Designing a minibinder against a PAP2 family phosphatase

Our target is a phosphatase PAP2 family protein from Sphingomonadales: MTKSSKMAKTGKALVDADAAIAEAVVPFRKSVPVRLISVASELGDQPQARAISIGVIALGLIRHEGRLIRAGARMLIAHEAATLAKNFVKRRIDRTRPRSRKNTESHKLKAGSNTEKEETSFPSGHSAGAAAMARAYSREFPEHRVAAYAGAGLIGIAQIPRCAHYLTDVGSGLAVGVAAEAVVDRLFNAVLGKTIELEKTPLPAS

Our starting design is a minibinder of 72 residues: SKKKKELKKRLKYAIKQYNEQIKKLDELIKELKNSDDEDEKKFIKIIILITITTILMLLVAIDIVEEKLKSV

This is the structural model for those sequences.
């Protein structure tokens, strides 16, 4: 047993206690939300959806309501998963039609469509994100599901006037969003089930 | 006094779990920085968000136990 071994144990115990005290005090809580905002902003796309989700999380933290924290987290994670799934599907569609893109006429049509389609592709992404978020929120607040789905529907419908003939893009976007949220729900319950049980948990066996 | 002892044990356990999740978060952030694949990065970010959620739930649990300790 050397002095440095004892100092390492004492240092860990002090860090654990100091981290707990600092985390229970203001600076620690602000650090965690800052990390969340930083990660969310790096994902890009639809900052309004991220802001709403983070706002719900923040409200849950302020009110000490785990239900709200879970709802906001489910919304945020489901939105990001839906975006990932939508981008994966989009790349597969792009791969299946590389010959069309190689032709100048297809590129010209795609460039014009891409200018409108960066907006119209986003309706499919907006629909996926909105559906995922509404479903994620409804997992924690089923009594609000009509309002949540109405909001998602309005977001999806609002994209249609900008993009003629994109009902199938909205429909496939909604399907992608629902599927992505279903995966997130299973993962979320598998990971956070232990933390929810911690609120009721007896002392650890010693 | 039995309630106080039990609350202190629960607080200690919650803080231990919190510190383990912070360490996991730090490891995930390192993995994110070391990744060159954009799809892998996005997947790691989702796992990071789940980890952060666990941390936030542990923070609330700690606050609740500390409040109960003050009133006992």
């Amino acid at each position: 047993m050397t002095k440095s071994s004892k100092m390492a144990k004492t240092g860990k115990a002090l860090v654990d206690a100091d981290a707990a005290i600092a985390e229970a005090v203001v600076p620690f809580r602000k650090s965690v939300p800052v990390r969340l905002i930083s990660v969310a902003s790096e994902l890009g796309d639809q900052p309004q959806a991220r802001a709403i989700s983070i706002g719900v999380i923040a409200l849950g933290l302020i009110r000490h309501e785990g239900r709200l924290i879970r709802a906001g987290a489910r919304m945020l994670i489901a939105h990001e998963a839906a975006t990932l799934a939508k981008n994966f599907v989009k790349r597969r569609i792009d791969r299946t039609r590389p010959r069309s893109r190689k032709n100048t006429e297809s590129h010209k049509l795609k460039a014009g469509s891409n200018t409108e389609k960066e907006e119209t592709s986003f309706p499919s992404g907006h629909s996926a994100g909105a559906a995922a978020m509404a479903r994620a929120y409804s997992r924690e607040f089923p009594e609000h599901r009509v309002a949540a789905y109405a909001g998602a529907g309005l977001i999806g419908i609002a994209q249609i006037p900008r993009c003629a003939h994109y009902l199938t893009d909205v429909g496939s976007g909604l399907a992608v969003g629902v599927a992505a949220e279903a995966v997130v729900d299973r993962l979320f319950n598998a990971v956070l089930g232990k933390t929810i049980e911690l609120e009721k948990t007896p002392l650890p066996a010693s | 006094s039995k309630k106080k002892k039990e609350l202190k044990k629960r607080l200690k356990y919650a803080i231990k779990q919190y510190n383990e999740q912070i360490k996991k978060l730090d490891e995930l952030i390192k993995e994110l920085k070391n990744s060159d694949d954009e799809d892998e990065k996005k997947f790691i970010k989702i796992i990071i968000l789940i980890t952060i959620t666990t941390i936030l739930m542990l923070l609330v649990a700690i606050d609740i136990v500390e409040e109960k300790l003050k009133s006992v």

The binder has two helices. The second lies along a largely hydrophobic site that includes the target's Leu61, Ile77, Leu187 and Phe188, while the first reaches the target's Phe28 and, toward the C-terminal tail, its Leu198 and Leu203. All structures and binding outcomes here are computed, not measured. Each variant carries binder substitutions and is compared with the current lead, the best design so far.

We begin with Leu56 to Thr. The leucine rests against the target's Val32 and Leu61. Predicted affinity falls, and the model cannot place the variant with confidence. A smaller, more polar side chain probably serves this greasy patch less well.

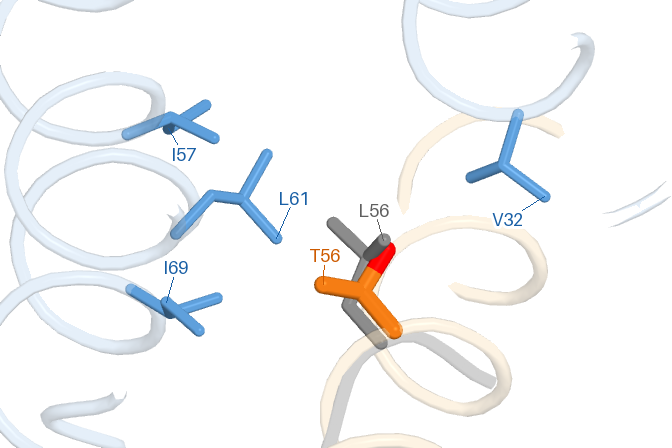
Leu56 to Thr, with the old side chain gray, the new one orange, and target Val32, Ile57, Leu61 and Ile69 blue. Here and below, any dashes link polar atoms that lie close in one sampled model; the text counts only contacts that most of the models share.

Next come Glu6 to Ile, Met57 to Ala, Leu58 to Phe and Asp63 to Glu. Glu6 has no regular partner. Met57 touches target Arg70 and, like Leu58, target Thr195, while Asp63 forms a salt bridge with target Arg29 and touches target His64. The calculation strongly disfavors this variant and gives no reliable structure. Losing the methionine's packing may matter, but no substitution is isolated.

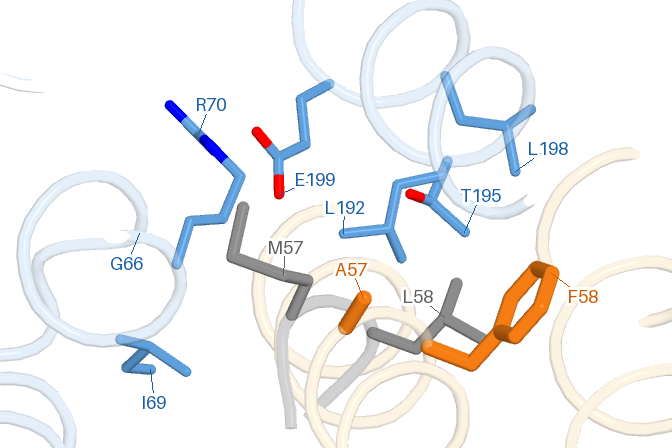
Met57 to Ala and Leu58 to Phe, near target Ile69, Arg70 and Thr195.

Now take Glu6 to Lys, Lys45 to Ala, Ile55 to Arg and Glu66 to Ala. Neither glutamate holds a contact, and Ile55 only grazes target Phe28 and Val32. Lys45 touches target Val39 and Leu43, with a salt bridge and a backbone hydrogen bond to target Glu42. By the model, binding is less likely, and the placement is uncertain. Removing the lysine's contacts or putting arginine beside nonpolar residues could each contribute.

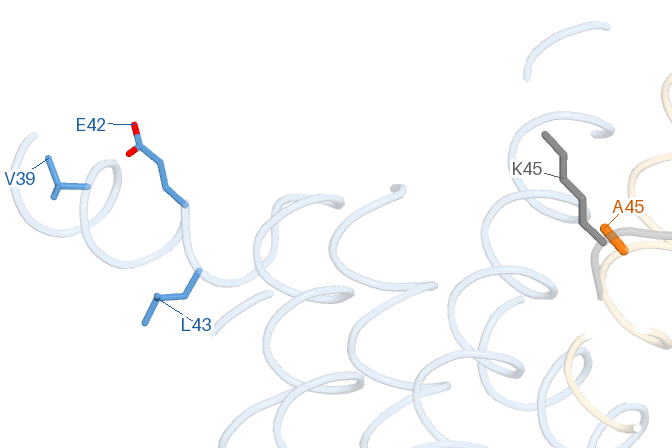
Lys45 to Ala, with target Val39, Glu42 and Leu43.

Another variant combines Glu6 to Ser, Tyr18 to Asn, Asp39 to Glu and Glu66 to Leu. Of these, only Tyr18, against target Phe28, and Asp39, paired with target Arg91, make regular contacts. Predicted affinity falls sharply. With no dependable structure, lost aromatic packing is only a possible explanation.

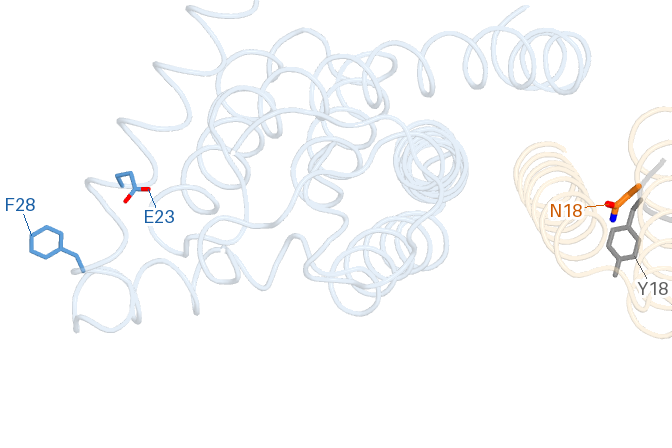
Tyr18 to Asn, with target Glu23 and Phe28.

What about Asp63 to Leu, replacing the partner of target Arg29 and His64? Predicted affinity is about the same, so we keep the starting design. The leucine just brushes target His64, and binder Tyr18 and Lys45 lose contacts too. The salt bridge at binder position 63 appears dispensable.

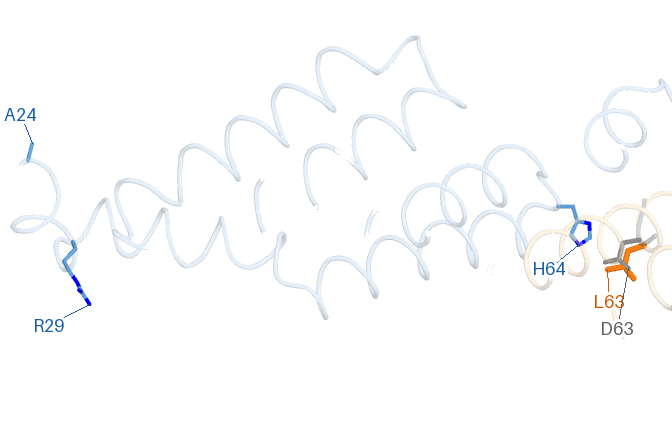
Asp63 to Leu, with target Ala24, Arg29 and His64.

We turn to Lys9 to Asn, Arg10 to Asn, Leu32 to Lys and Leu56 to Phe. Lys9 has no lasting contact, Leu32 grazes target Glu42, and Leu56 occupies its greasy patch. Arg10 hydrogen bonds to the backbone of target Leu198 and touches target Leu203. The variant is disfavored by the calculation and cannot be reliably positioned. The changes at 10 and 56 are plausible causes.

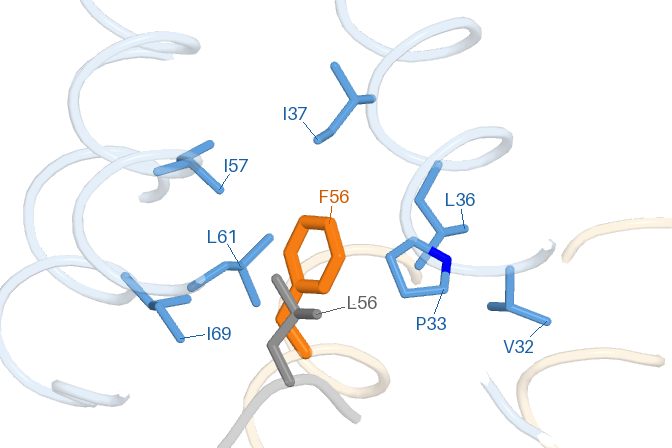
Leu56 to Phe, among target Val32, Leu36, Ile57 and Leu61.

Leu56 to Val revisits the contact with target Val32 and Leu61. The model finds binding less likely and settles on no clear arrangement. Valine is nonpolar, so together with the threonine and phenylalanine variants, this suggests that leucine's length and shape matter.

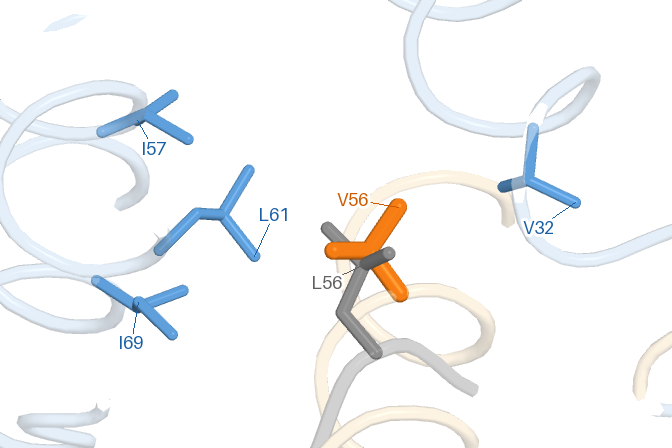
Leu56 to Val, with target Val32, Ile57, Leu61 and Ile69.

Ala14 to Tyr enlarges a residue that scarcely reaches target Leu198. Predicted affinity holds level, and the current lead stays. The tyrosine lies against that leucine, but binder Thr54 loses target Thr195, perhaps cancelling any gain.

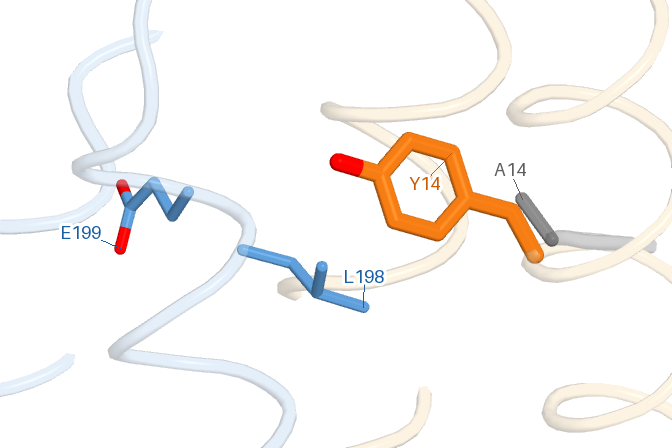
Ala14 to Tyr, with target Leu198 and Glu199.

Ala61 to Asn changes a residue with no consistent target contact. The calculation favors it, and it becomes the current lead. The asparagine only skims target Leu198 and Glu199, too little to explain the result.

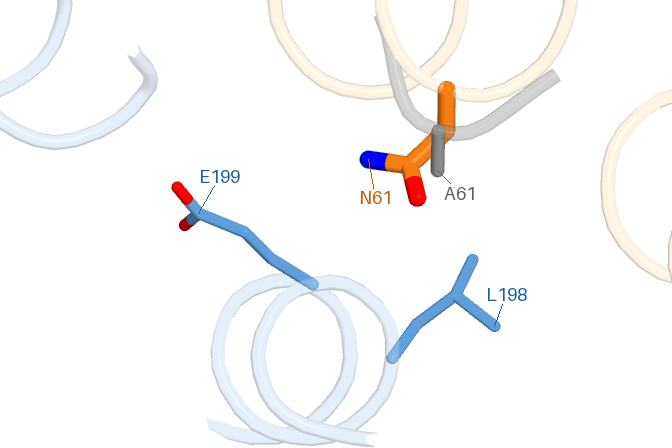
Ala61 to Asn, with target Leu198 and Glu199.

On this background come Lys45 to Tyr and Thr54 to Ala. Here the lysine touches target Leu43, and the threonine target Thr195. Predicted affinity rises, and both substitutions carry forward. The binder shifts: Tyr45 lies against target Glu80 and hydrogen bonds to it, and Ala54 meets target Leu192. Binder Phe43 and Ile46 gain target Leu187 and Ile77 respectively, while binder Asp39 loses its salt bridge. Tyrosine offers both a broad ring and a hydroxyl, and alanine may allow a closer fit, but we cannot divide the credit.

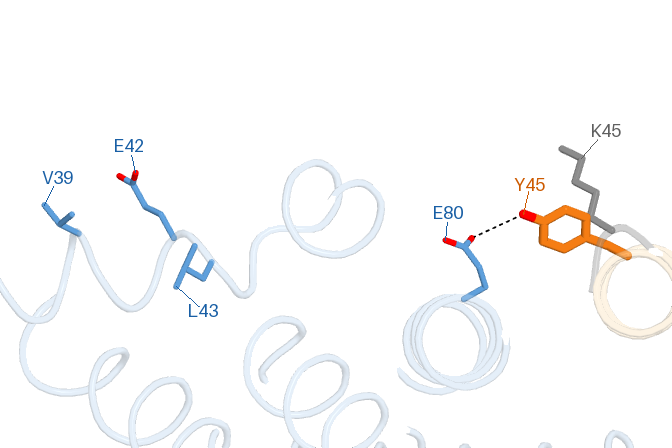
Lys45 to Tyr, with target Val39, Glu42, Leu43 and Glu80.

Consider Leu7 to Tyr with Met57 to Tyr. Leu7 touches target Pro204, and Met57 sits among target Ile69, Arg70, Thr195 and Ile196. By the model, this variant is far less likely to bind. Yet Tyr7 hydrogen bonds to the backbone of target Pro204, and Tyr57 to target Arg70 and Glu199. Meanwhile binder Ile47, Ile50 and Asn61 lose packing contacts, so a rigid ring may be disturbing the wider fit.

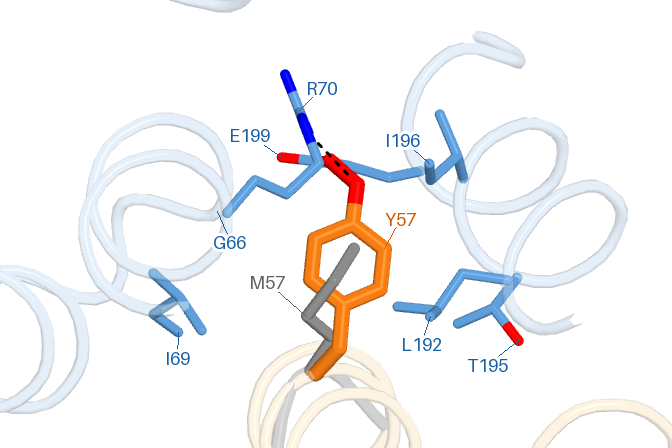
Met57 to Tyr, near target Ile69, Arg70, Thr195 and Glu199.

The next variant has Ile46 to Trp, Ile47 to Gly, Leu49 to His and Thr53 to Trp. Ile46 touches target Ile77, Glu80, Ala81 and Leu84. Ile47 meets target Leu187, Leu49 meets target Ile77, and Thr53 rests on target Ala73, Phe188 and Leu192. Predicted affinity falls steeply. Both tryptophans find packing partners and His49 hydrogen bonds to target Glu80, but Gly47 holds no contact, the binder moves, and its Arg10 loses part of its hold on the tail. The bulky rings may lever the helix out of position, and glycine may destabilize it.

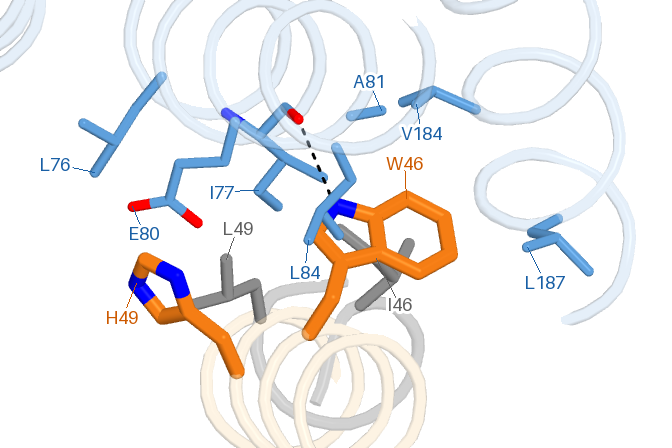
Ile46 to Trp and Leu49 to His, near target Leu76, Ile77, Glu80 and Leu187.

Now we have Arg10 to Glu and Phe43 to His. In the current lead, Arg10 hydrogen bonds to the backbone of target Leu198, Thr201 and Pro202, and Phe43 leans on target Leu187. The calculation heavily disfavors the pair and yields no trustworthy complex. Glutamate cannot donate hydrogen bonds to backbone carbonyls as arginine can, a likely cause, though the more polar histidine may also cost something.

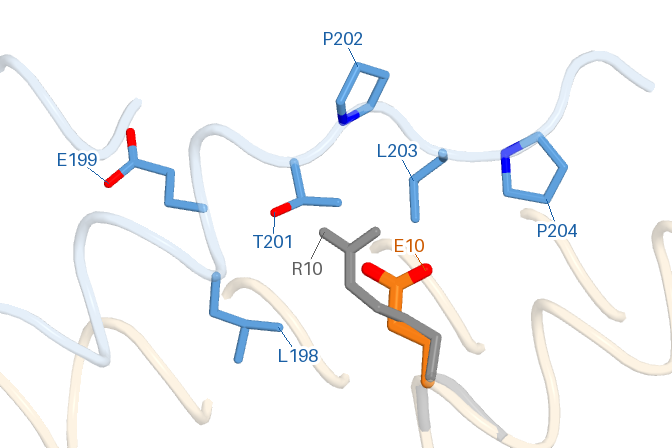
Arg10 to Glu, overlaid on the earlier design's pose, with target Leu198, Thr201, Pro202 and Leu203.

Leu7 to Tyr returns alone, at the contact with target Pro204. Predicted affinity is essentially unchanged, and leucine stays. The tyrosine again bonds to that proline's backbone and touches target Leu203, while binder Arg10 loses its bond to target Pro202. This points to Met57 to Tyr as the main liability in the earlier pair.

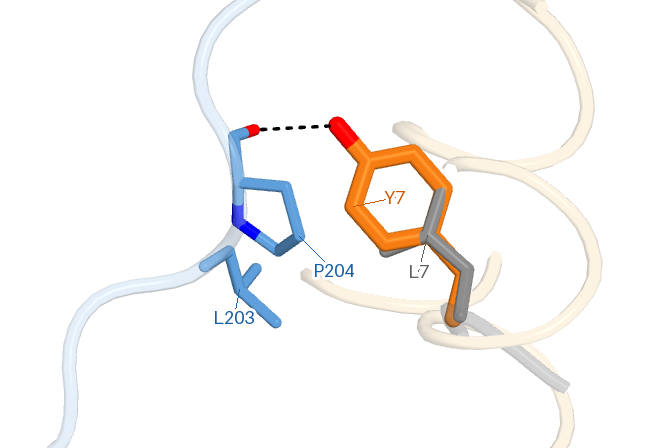
Leu7 to Tyr, with target Leu203 and Pro204.

Next are Gln17 to Leu, Gln21 to His, Asp26 to Ala and Lys68 to Tyr. Gln17 grazes target Lys194, and Gln21 and Asp26 have no regular partners here. Lys68 touches target Leu203 and bonds to the backbone of target Pro204. The model finds binding more likely, and all four enter the current lead. Leu17 rests against target Lys194, His21 brushes target Val191 and Thr195, and Ala26 remains free. Tyr68 lies along the tail, bonding to the backbone of target Pro204 and Ser206. Added packing may help, but its source is not isolated.

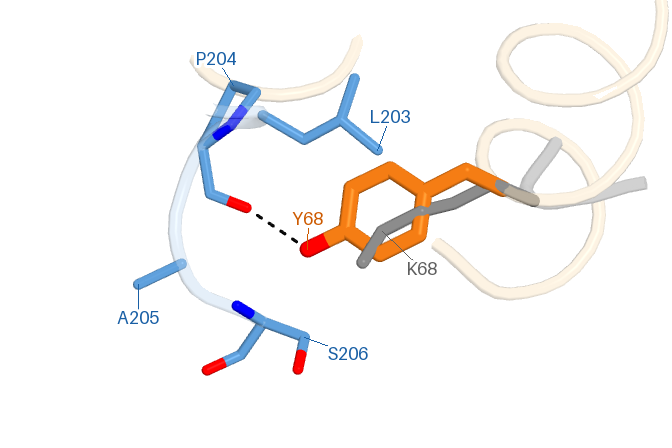
Lys68 to Tyr, with target Leu203, Pro204, Ala205 and Ser206.

Tyr68 to Lys reverses one of those substitutions, removing the ring from target Leu203, Pro204 and Ser206. The calculation has no clear preference, so tyrosine stays. Lysine recovers its former contacts, and binder Lys3 bonds to the backbone of target Ser206. The preceding gain therefore probably owes more to the other three substitutions.

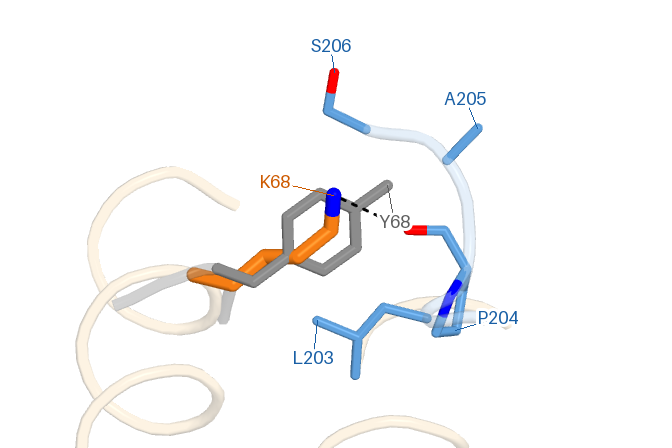
Tyr68 to Lys, with target Leu203, Pro204, Ala205 and Ser206.

The best design overall carries Leu17, His21, Ala26, Tyr45, Ala54, Asn61 and Tyr68. It has a confidently modelled interface and far higher predicted affinity than the start: SKKKKELKKRLKYAIKLYNEHIKKLAELIKELKNSDDEDEKKFIYIIILITITAILMLLVNIDIVEEYLKSV

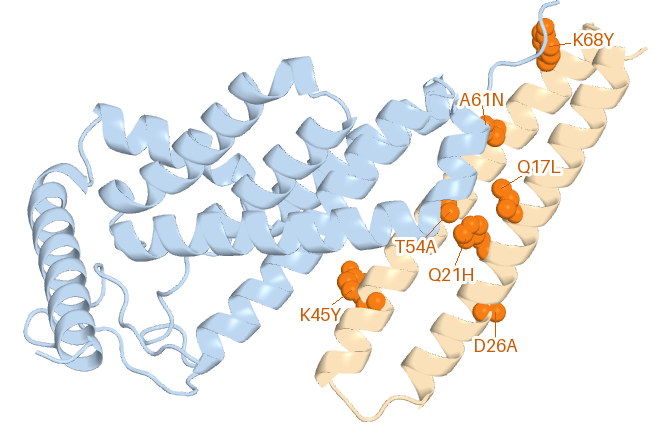
The final complex, with the target pale blue, the binder pale orange, and side chains that differ from the start as orange spheres.

So what does this target want? The predictions favor a helix with moderately sized, mostly nonpolar side chains, binder Ile46, Ile47, Leu49, Ile50 and Thr53, against the surface around target Ile77, Leu187 and Phe188. They favor leucine at binder position 56, beside target Leu61, and flexible methionine at 57. Binder Tyr45, facing target Glu80, is favored together with a small Ala54, and binder Arg10 supplies hydrogen bonds to the tail's backbone. At the binder's edges, Asn61 is favored, as is the group containing Leu17, His21 and Ala26, while position 7 accepts leucine or tyrosine and 68 accepts lysine or tyrosine.

The predictions argue against shortening binder Leu56 or putting tyrosine at 57. Less directly, they argue against replacing binder Arg10 or remodelling the central face with tryptophans, histidine and glycine. Extra hydrogen bonds need not raise predicted affinity when the surrounding fit suffers.